# Shaping a minibinder for a putative ester cyclase

The target, a putative ester cyclase from Cyanophyceae: MNNPGNKQIVMRFYEAFNDRNLDKLDRVLQSGWMIHPQLPGQGSALQKYKPIAAAFLAAFPDLQFKIEGTIAEDDTVAVRATIVGTQRGKWLGVAPTGQRIQIVAHDFHRIEAGQIAESWHLEDWLLGMQQMKATI

The starting binder, 85 residues in four helices: DEELRAYLEEYRDTLERDIAWLRRRKDGEAPPMIKPKLRKLRAVEAALERDDTDLMLLMAAAQGNADFDDISEEAIDAILRRYRR

A model of the two together, with the target as the first chain:
Amino acid sequence: MNNPGNKQIVMRFYEAFNDRNLDKLDRVLQSGWMIHPQLPGQGSALQKYKPIAAAFLAAFPDLQFKIEGTIAEDDTVAVRATIVGTQRGKWLGVAPTGQRIQIVAHDFHRIEAGQIAESWHLEDWLLGMQQMKATI
Amino acid sequence: DEELRAYLEEYRDTLERDIAWLRRRKDGEAPPMIKPKLRKLRAVEAALERDDTDLMLLMAAAQGNADFDDISEEAIDAILRRYRR
């Protein structure tokens, strides 16, 4: 069963990043939200994710998710996005270089009761590391 | 180590599940999502088969797992040079 409302719910996840307002995630994600790959440590996935997301926004102050395509079927939304930004802070062990990144993100989100219940993030950070480490 | 391998095996399984779901779709957005996932799947499979600890560590760190993000910039450079051959 296609559910076009599920696409709108998922778009709000990326709007939180594009608006640089991660507090919006509190309404988009279920309290029991699960993220894959799993984040280490204690506490909810959202509690563990928010500091990582904040560091991401700080490392790339002009960060944008550009949504290139979506597929919604049943309770699942698949997203193809491009992440763009300029590196101004340390990210994934790489000191800031001022290089621009442009990488693909392919995410899956499972929707339950109008919120995202579960997400799978696959981002091309091997390419991102190559871009960040490239000589200007 | 066993934790790093287990993490990469979960990542492989996720890629396989995603690809299978996408292949069942009759949506023009499916092919551009499938191709990069297949490329990544092949790289993860190769790392697991070779038991290439440095490459597995880089892949885990690139996915944002803090347990495996203690890789040095020198090691990153060395691994990336191997990828450019």

The site spans a target sheet bearing Ile71, His106, Phe108, Trp120 and Leu122, a helix running from Trp125 to Lys133, and loops around Pro37 and Leu92. The target's Glu73, Arg80 and Asp124 add charge among these many nonpolar groups.

Every structure and effect on binding described here comes from computation, not experiment. Mutations are always in the binder, and each variant is compared with the baseline, the best design so far.

## 1. Pro32→Glu

Pro32, in helix 2, rests against target Arg80. Is glutamate here likely to harm binding?

Result: No, it is predicted to be neutral, and the baseline stays. Glu32 also touches Arg80, but the opposite charges form no salt bridge.

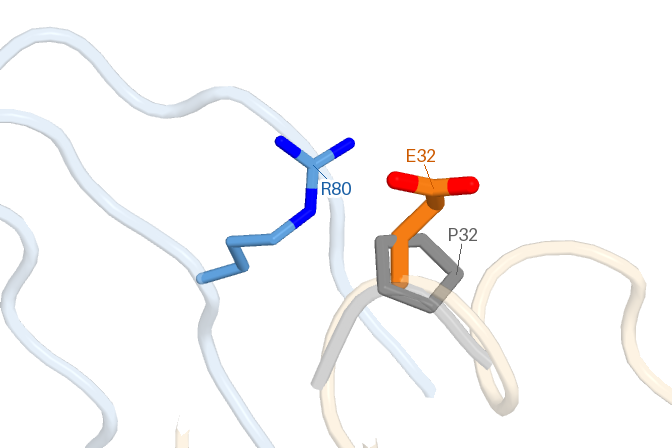
Pro32→Glu beside target Arg80, with the old side chain gray, the new one orange and target residues blue. In every panel, a dashed line is a polar contact in that particular model; the text counts only contacts that most of the models share.

## 2. Lys40→Tyr

Lys40, in helix 2, forms a salt bridge with target Asp124. Would tyrosine tighten or loosen the grip?

Result: It greatly tightens the predicted grip, and this variant becomes the baseline. Tyr40 lies against target Leu122, Asp124 and Leu126, hydrogen-bonding to Asp124 and the backbone of Trp125 and Leu126. The ring probably covers nonpolar surface while the hydroxyl anchors it.

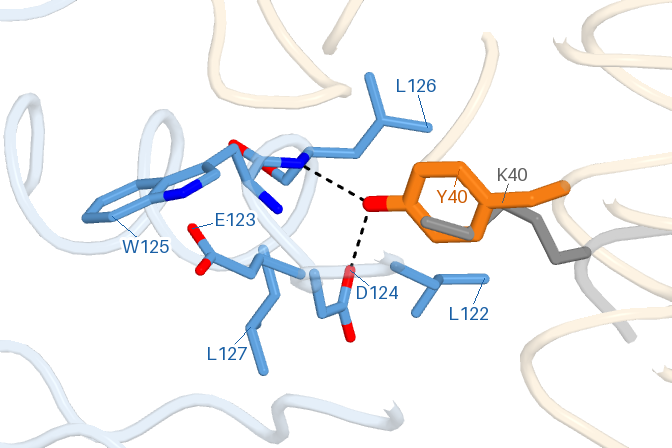
Lys40→Tyr with target residues Leu122 through Leu127.

## 3. Glu10→Leu + Leu15→Phe + Arg17→His

In helix 1, Glu10 touches target Pro37 and hydrogen-bonds to His36 and the Gln38 backbone. Leu15 grazes target Leu122, and Arg17 leans on target Trp120. What would you expect for binding strength?

Result: Binding is predicted to weaken sharply, so the baseline stays. Phe15 meets Leu122, but Leu10 and His17 make no lasting contact. Losing Glu10's hydrogen bonds may contribute, though the mutations cannot be separated.

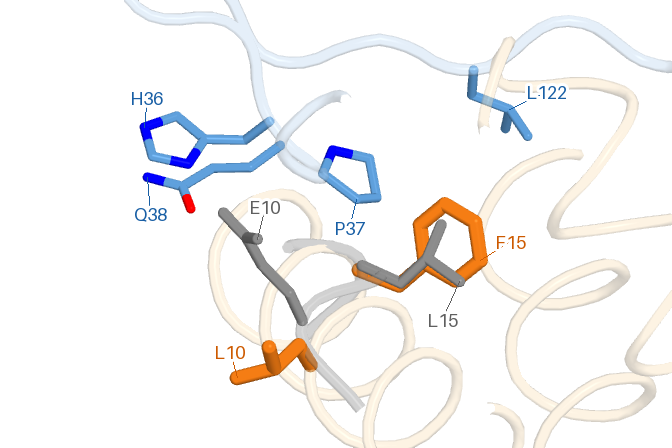
Glu10→Leu + Leu15→Phe with target His36, Pro37, Gln38 and Leu122.

## 4. Gln63→Tyr + Tyr83→Phe

Gln63, in helix 3, touches target Pro37 and hydrogen-bonds to the His121 backbone. Tyr83, in helix 4, skims target Gln130. Would you regret ordering this pair?

Result: Probably; modelled binding is much worse, and the pair is dropped. Tyr63 keeps Pro37 but bonds to the target's His36 backbone instead, while Phe83 still skims Gln130. The bulkier Tyr63 may disturb helix 1, which loses contacts with that target loop.

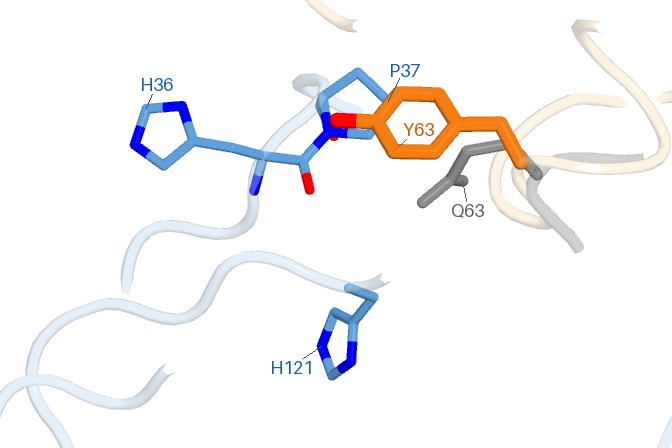
Gln63→Tyr with target His36, Pro37 and His121.

## 5. Asp27→Ile

Asp27, in the loop after helix 1, touches target Ile71. True or false: isoleucine would favor binding.

Result: False; predicted binding is about the same, and the baseline stays. Ile27 has no stable target contact, so a nearby nonpolar partner does not guarantee packing.

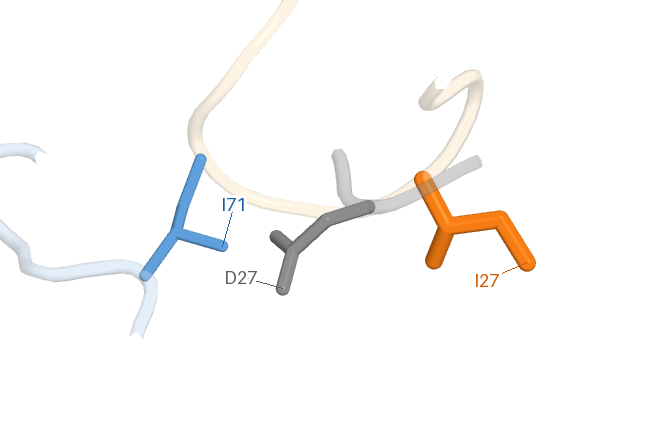
Asp27→Ile with target Ile71.

## 6. Arg17→Lys

Arg17, in helix 1, lies against target Trp120. Is lysine likely to be harmful?

Result: No, it is computed to be neutral, leaving the baseline unchanged. Lys17 lets go of Trp120, suggesting that this contact contributes little.

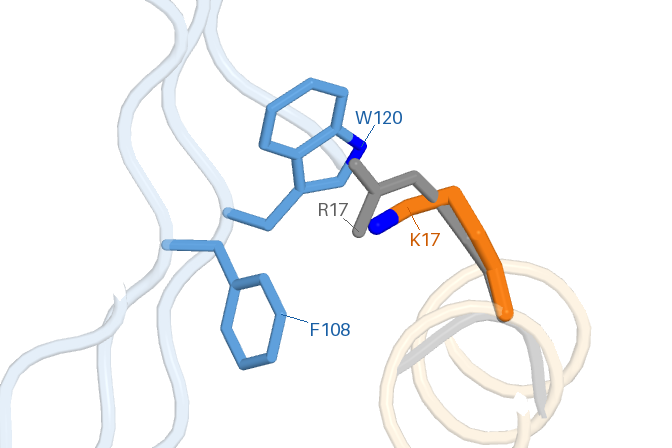
Arg17→Lys with target Phe108 and Trp120.

## 7. Ala66→Tyr + Asp69→Thr

In the loop after helix 3, Ala66 touches target Trp91 and Asp69 touches target Leu92. Would these mutations tighten or loosen the grip?

Result: Neither, by prediction, and the baseline holds. Both new residues lack a consistent partner, so the old contacts seem dispensable.

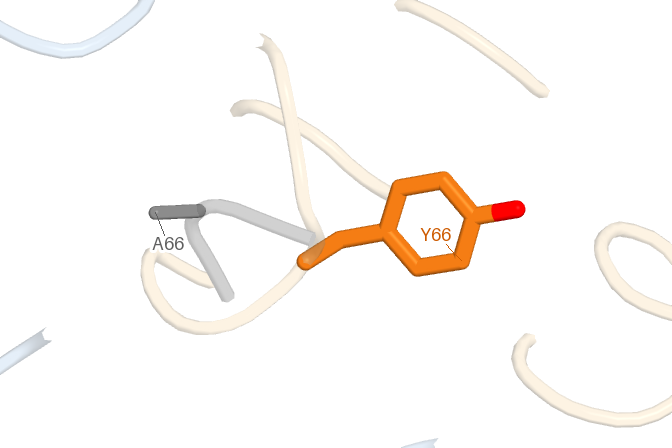
Ala66→Tyr, with the old binder overlaid on the new pose and no target residue near enough to draw.

## 8. Leu22→Asp + Arg25→Ile

Leu22, in helix 1, sits against target Phe108. Arg25, in the following loop, forms a salt bridge with target Glu73. What do you expect this pair to do?

Result: It greatly weakens predicted binding and is discarded. Asp22 only brushes target His106, Ile25 disengages, and neighboring binder residues lose target Ile71. A carboxylate probably suits this nonpolar patch poorly, and the lost salt bridge may add to the cost.

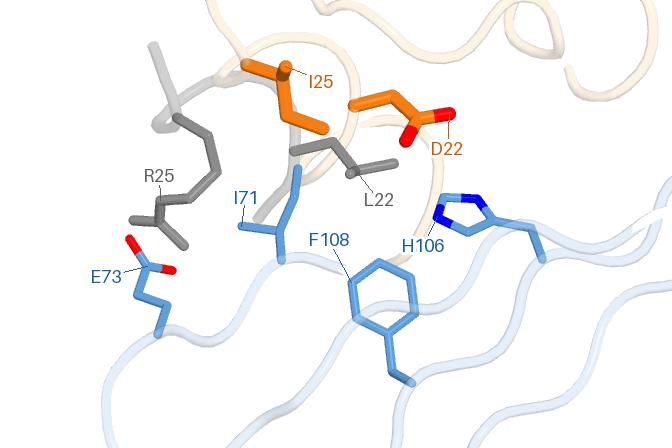
Leu22→Asp + Arg25→Ile with target Ile71, Glu73, His106 and Phe108.

## 9. Glu10→Asp + Tyr40→Ala

Glu10 holds the target's His36–Gln38 stretch, while Tyr40 packs and hydrogen-bonds around target Asp124. Is this an order you would regret?

Result: Probably; computed binding is far worse, so the baseline stays. Asp10 keeps target Pro37 and Gln38 but misses His36, and Ala40 retains none of tyrosine's contacts. Given variant 2, removing tyrosine is the likelier main cause.

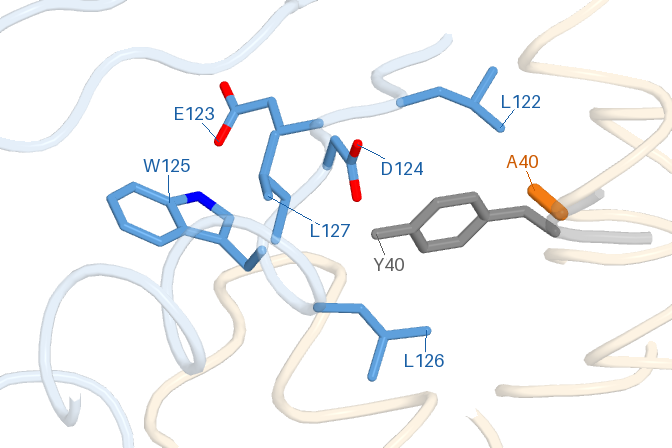
Tyr40→Ala with target residues Leu122 through Leu127.

## 10. Asp77→Lys + Arg84→Tyr

Asp77, in helix 4, forms a salt bridge with target Lys133. Arg84, in the tail, grazes target Gln130. True or false: this pair would favor binding.

Result: False; modelled binding hardly moves, and the baseline stays. Lys77 loses the bridge while Tyr84 reaches target Leu126. These effects may cancel, or both may be small.

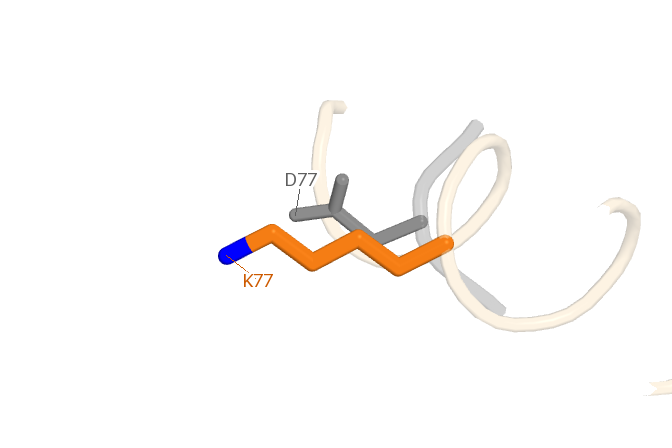
Asp77→Lys, with the old binder overlaid on the new pose and no target residue within drawing range.

## 11. Pro36→Leu + Lys37→Glu + Phe68→Gln

In helix 2, Pro36 touches target His106, while Lys37 bonds to that residue's backbone and contacts target Phe108 and Leu122. Loop residue Phe68 rests on target Pro40. Are these mutations likely to harm binding?

Result: No, they are predicted to help, and all three enter the baseline. Leu36 spreads across target Val104, His106, Leu122 and Asp124, and Glu37 hydrogen-bonds to His106. Gln68 moves to target Trp91 and Leu92, bonding to the latter's backbone. Broader packing and new hydrogen bonds could both contribute, but no mutation is tested alone.

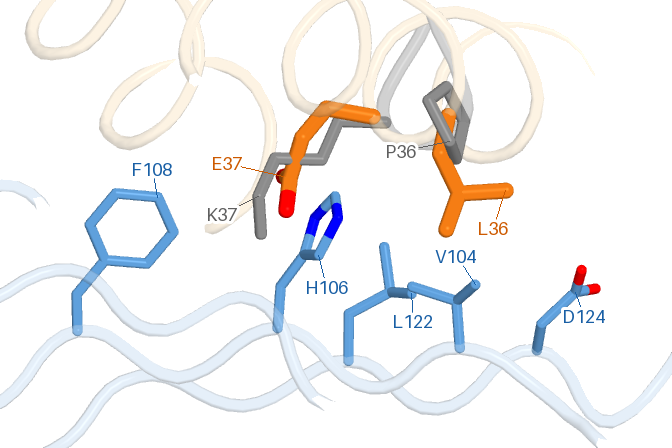
Pro36→Leu + Lys37→Glu with target Val104, His106, Phe108, Leu122 and Asp124.

## 12. Arg25→Gln + Ile76→Leu

Arg25 now touches target Ile71 and Glu73. Ile76, in helix 4, contacts target Gly93, Val94, Met129 and Lys133. Would the grip tighten or loosen?

Result: Neither is predicted, so the baseline holds. Gln25 keeps both partners and hydrogen-bonds to Glu73, while Leu76 retains only Met129. The new bond may offset the reduced packing.

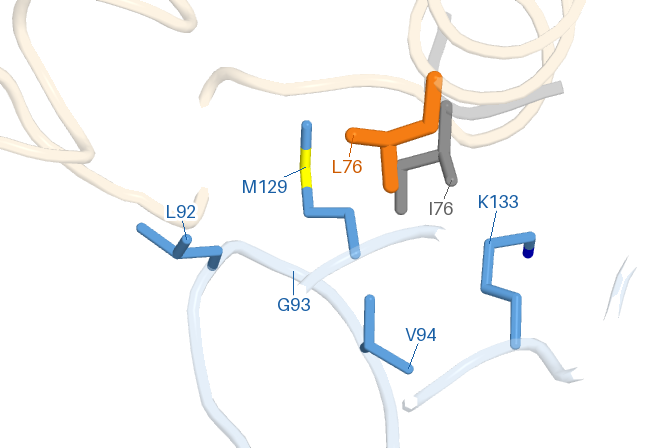
Ile76→Leu with target Leu92, Gly93, Val94, Met129 and Lys133.

## 13. Tyr11→Ser + Leu15→His + Leu58→Asp

In helix 1, Tyr11 rests on target Pro37 and Leu15 skims target Leu122. Leu58, in helix 3, contacts target Leu92 and Met129. What should happen to binding strength?

Result: It is predicted to fall, and the variant is set aside. His15 meets Leu122, but Ser11 scarcely reaches Pro37 and Asp58 loses both partners. Replacing large nonpolar surfaces with polar groups probably costs useful packing.

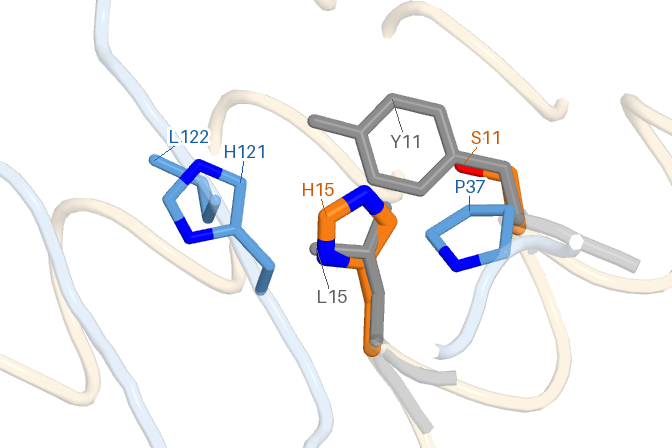
Tyr11→Ser + Leu15→His with target Pro37, His121 and Leu122.

## 14. Arg84→Lys

Arg84, in the tail, lightly touches target Gln130. Would you regret ordering lysine?

Result: Not really; expected binding is essentially unchanged, and the baseline stays. Lys84 preserves the charge and the same faint contact.

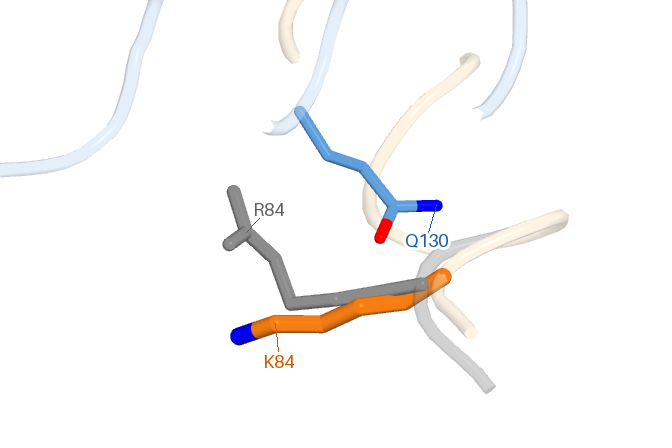
Arg84→Lys with target Gln130.

## 15. Ala43→Ile + Asn65→Val

Ala43, in helix 2, just reaches target Leu126. Loop residue Asn65 touches target Pro40 and hydrogen-bonds to the Gln38 backbone. True or false: this pair would favor binding.

Result: True; predicted binding improves, and both mutations join the baseline. Ile43 settles against Leu126, while Val65 gives up the hydrogen bond and only brushes target Gln38, Leu39 and Pro40. Better coverage of Leu126 is a plausible reason, although neither mutation is isolated.

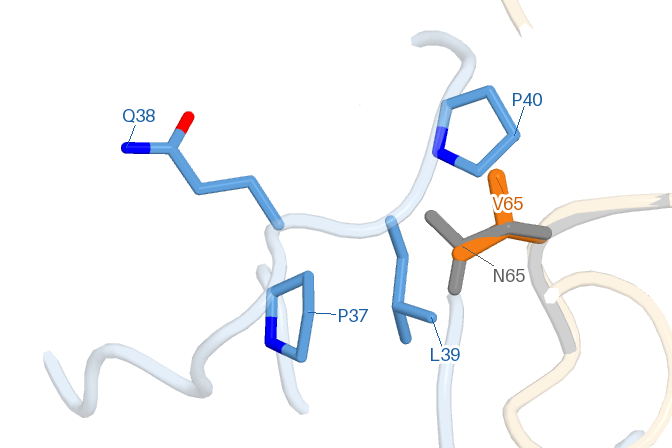
Asn65→Val with target Pro37, Gln38, Leu39 and Pro40.

## 16. Leu22→Asn

Leu22, in helix 1, presses on target Phe108. Is asparagine likely to harm binding?

Result: Yes, it is predicted to be harmful, so leucine stays. Asn22 still touches Phe108, but a polar amide probably matches the aromatic ring less well, consistent with aspartate in variant 8.

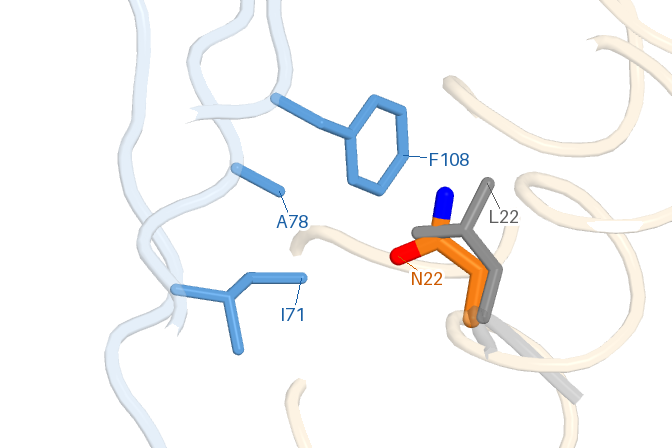
Leu22→Asn with target Ile71, Ala78 and Phe108.

## 17. Thr14→Asp

Thr14, in helix 1, lies against target Trp120. Would aspartate tighten or loosen the grip?

Result: Neither, in the model, and the baseline stays. Asp14 keeps the contact and adds a hydrogen bond to Trp120, perhaps offset by the cost of stripping water from its charge.

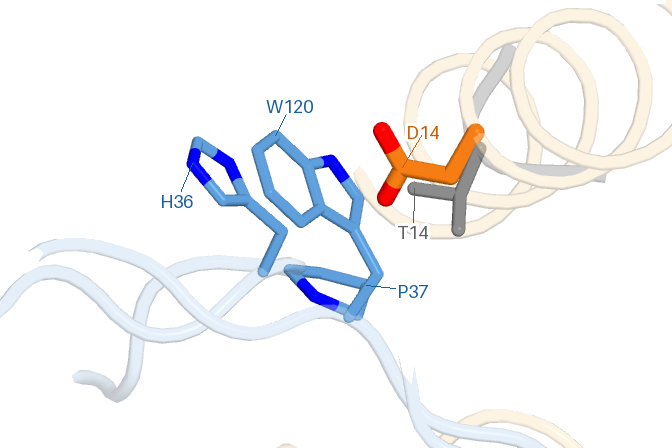
Thr14→Asp with target His36, Pro37 and Trp120.

## What this target wants from a binder

The best design is variant 15: DEELRAYLEEYRDTLERDIAWLRRRKDGEAPPMIKLELRYLRIVEAALERDDTDLMLLMAAAQGVADQDDISEEAIDAILRRYRR

It carries Pro36→Leu + Lys37→Glu + Lys40→Tyr + Ala43→Ile + Asn65→Val + Phe68→Gln. Its interface is confidently modelled, and its predicted binding is far better than the starting binder's.

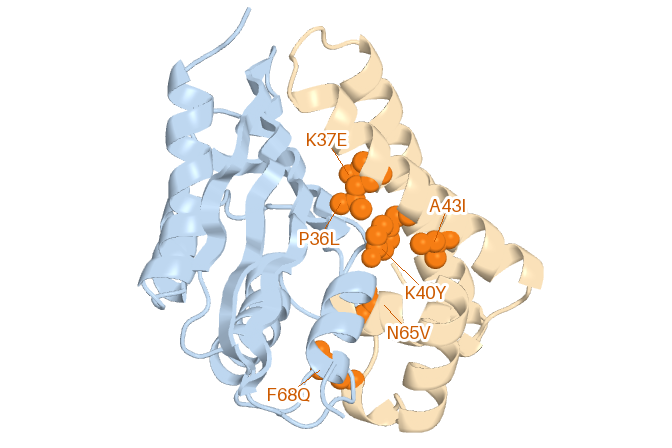
The final complex, with the target pale blue, the binder pale orange and side chains that differ from the start as orange spheres.

The predictions most clearly favor tyrosine at binder position 40, combining packing with hydrogen bonds around target Asp124. Nearby, they favor sizeable aliphatic residues at 36 and 43, facing target Leu122 and Leu126. Hydrogen-bonding side chains at 37 and 68 appear to suit target His106 and the Leu92 backbone. Support for these four positions, and for Val65, comes only from combined mutations.

The predictions also favor keeping binder Leu22 against target Phe108 and, less certainly, retaining binder Glu10, Tyr11, Leu58 and Gln63. Binder positions 14, 17, 27, 32 and 84 tolerate the single mutations tried without gaining. The changes to avoid are polar or charged residues on nonpolar patches, especially at 22, and shrinking the side chain at 40.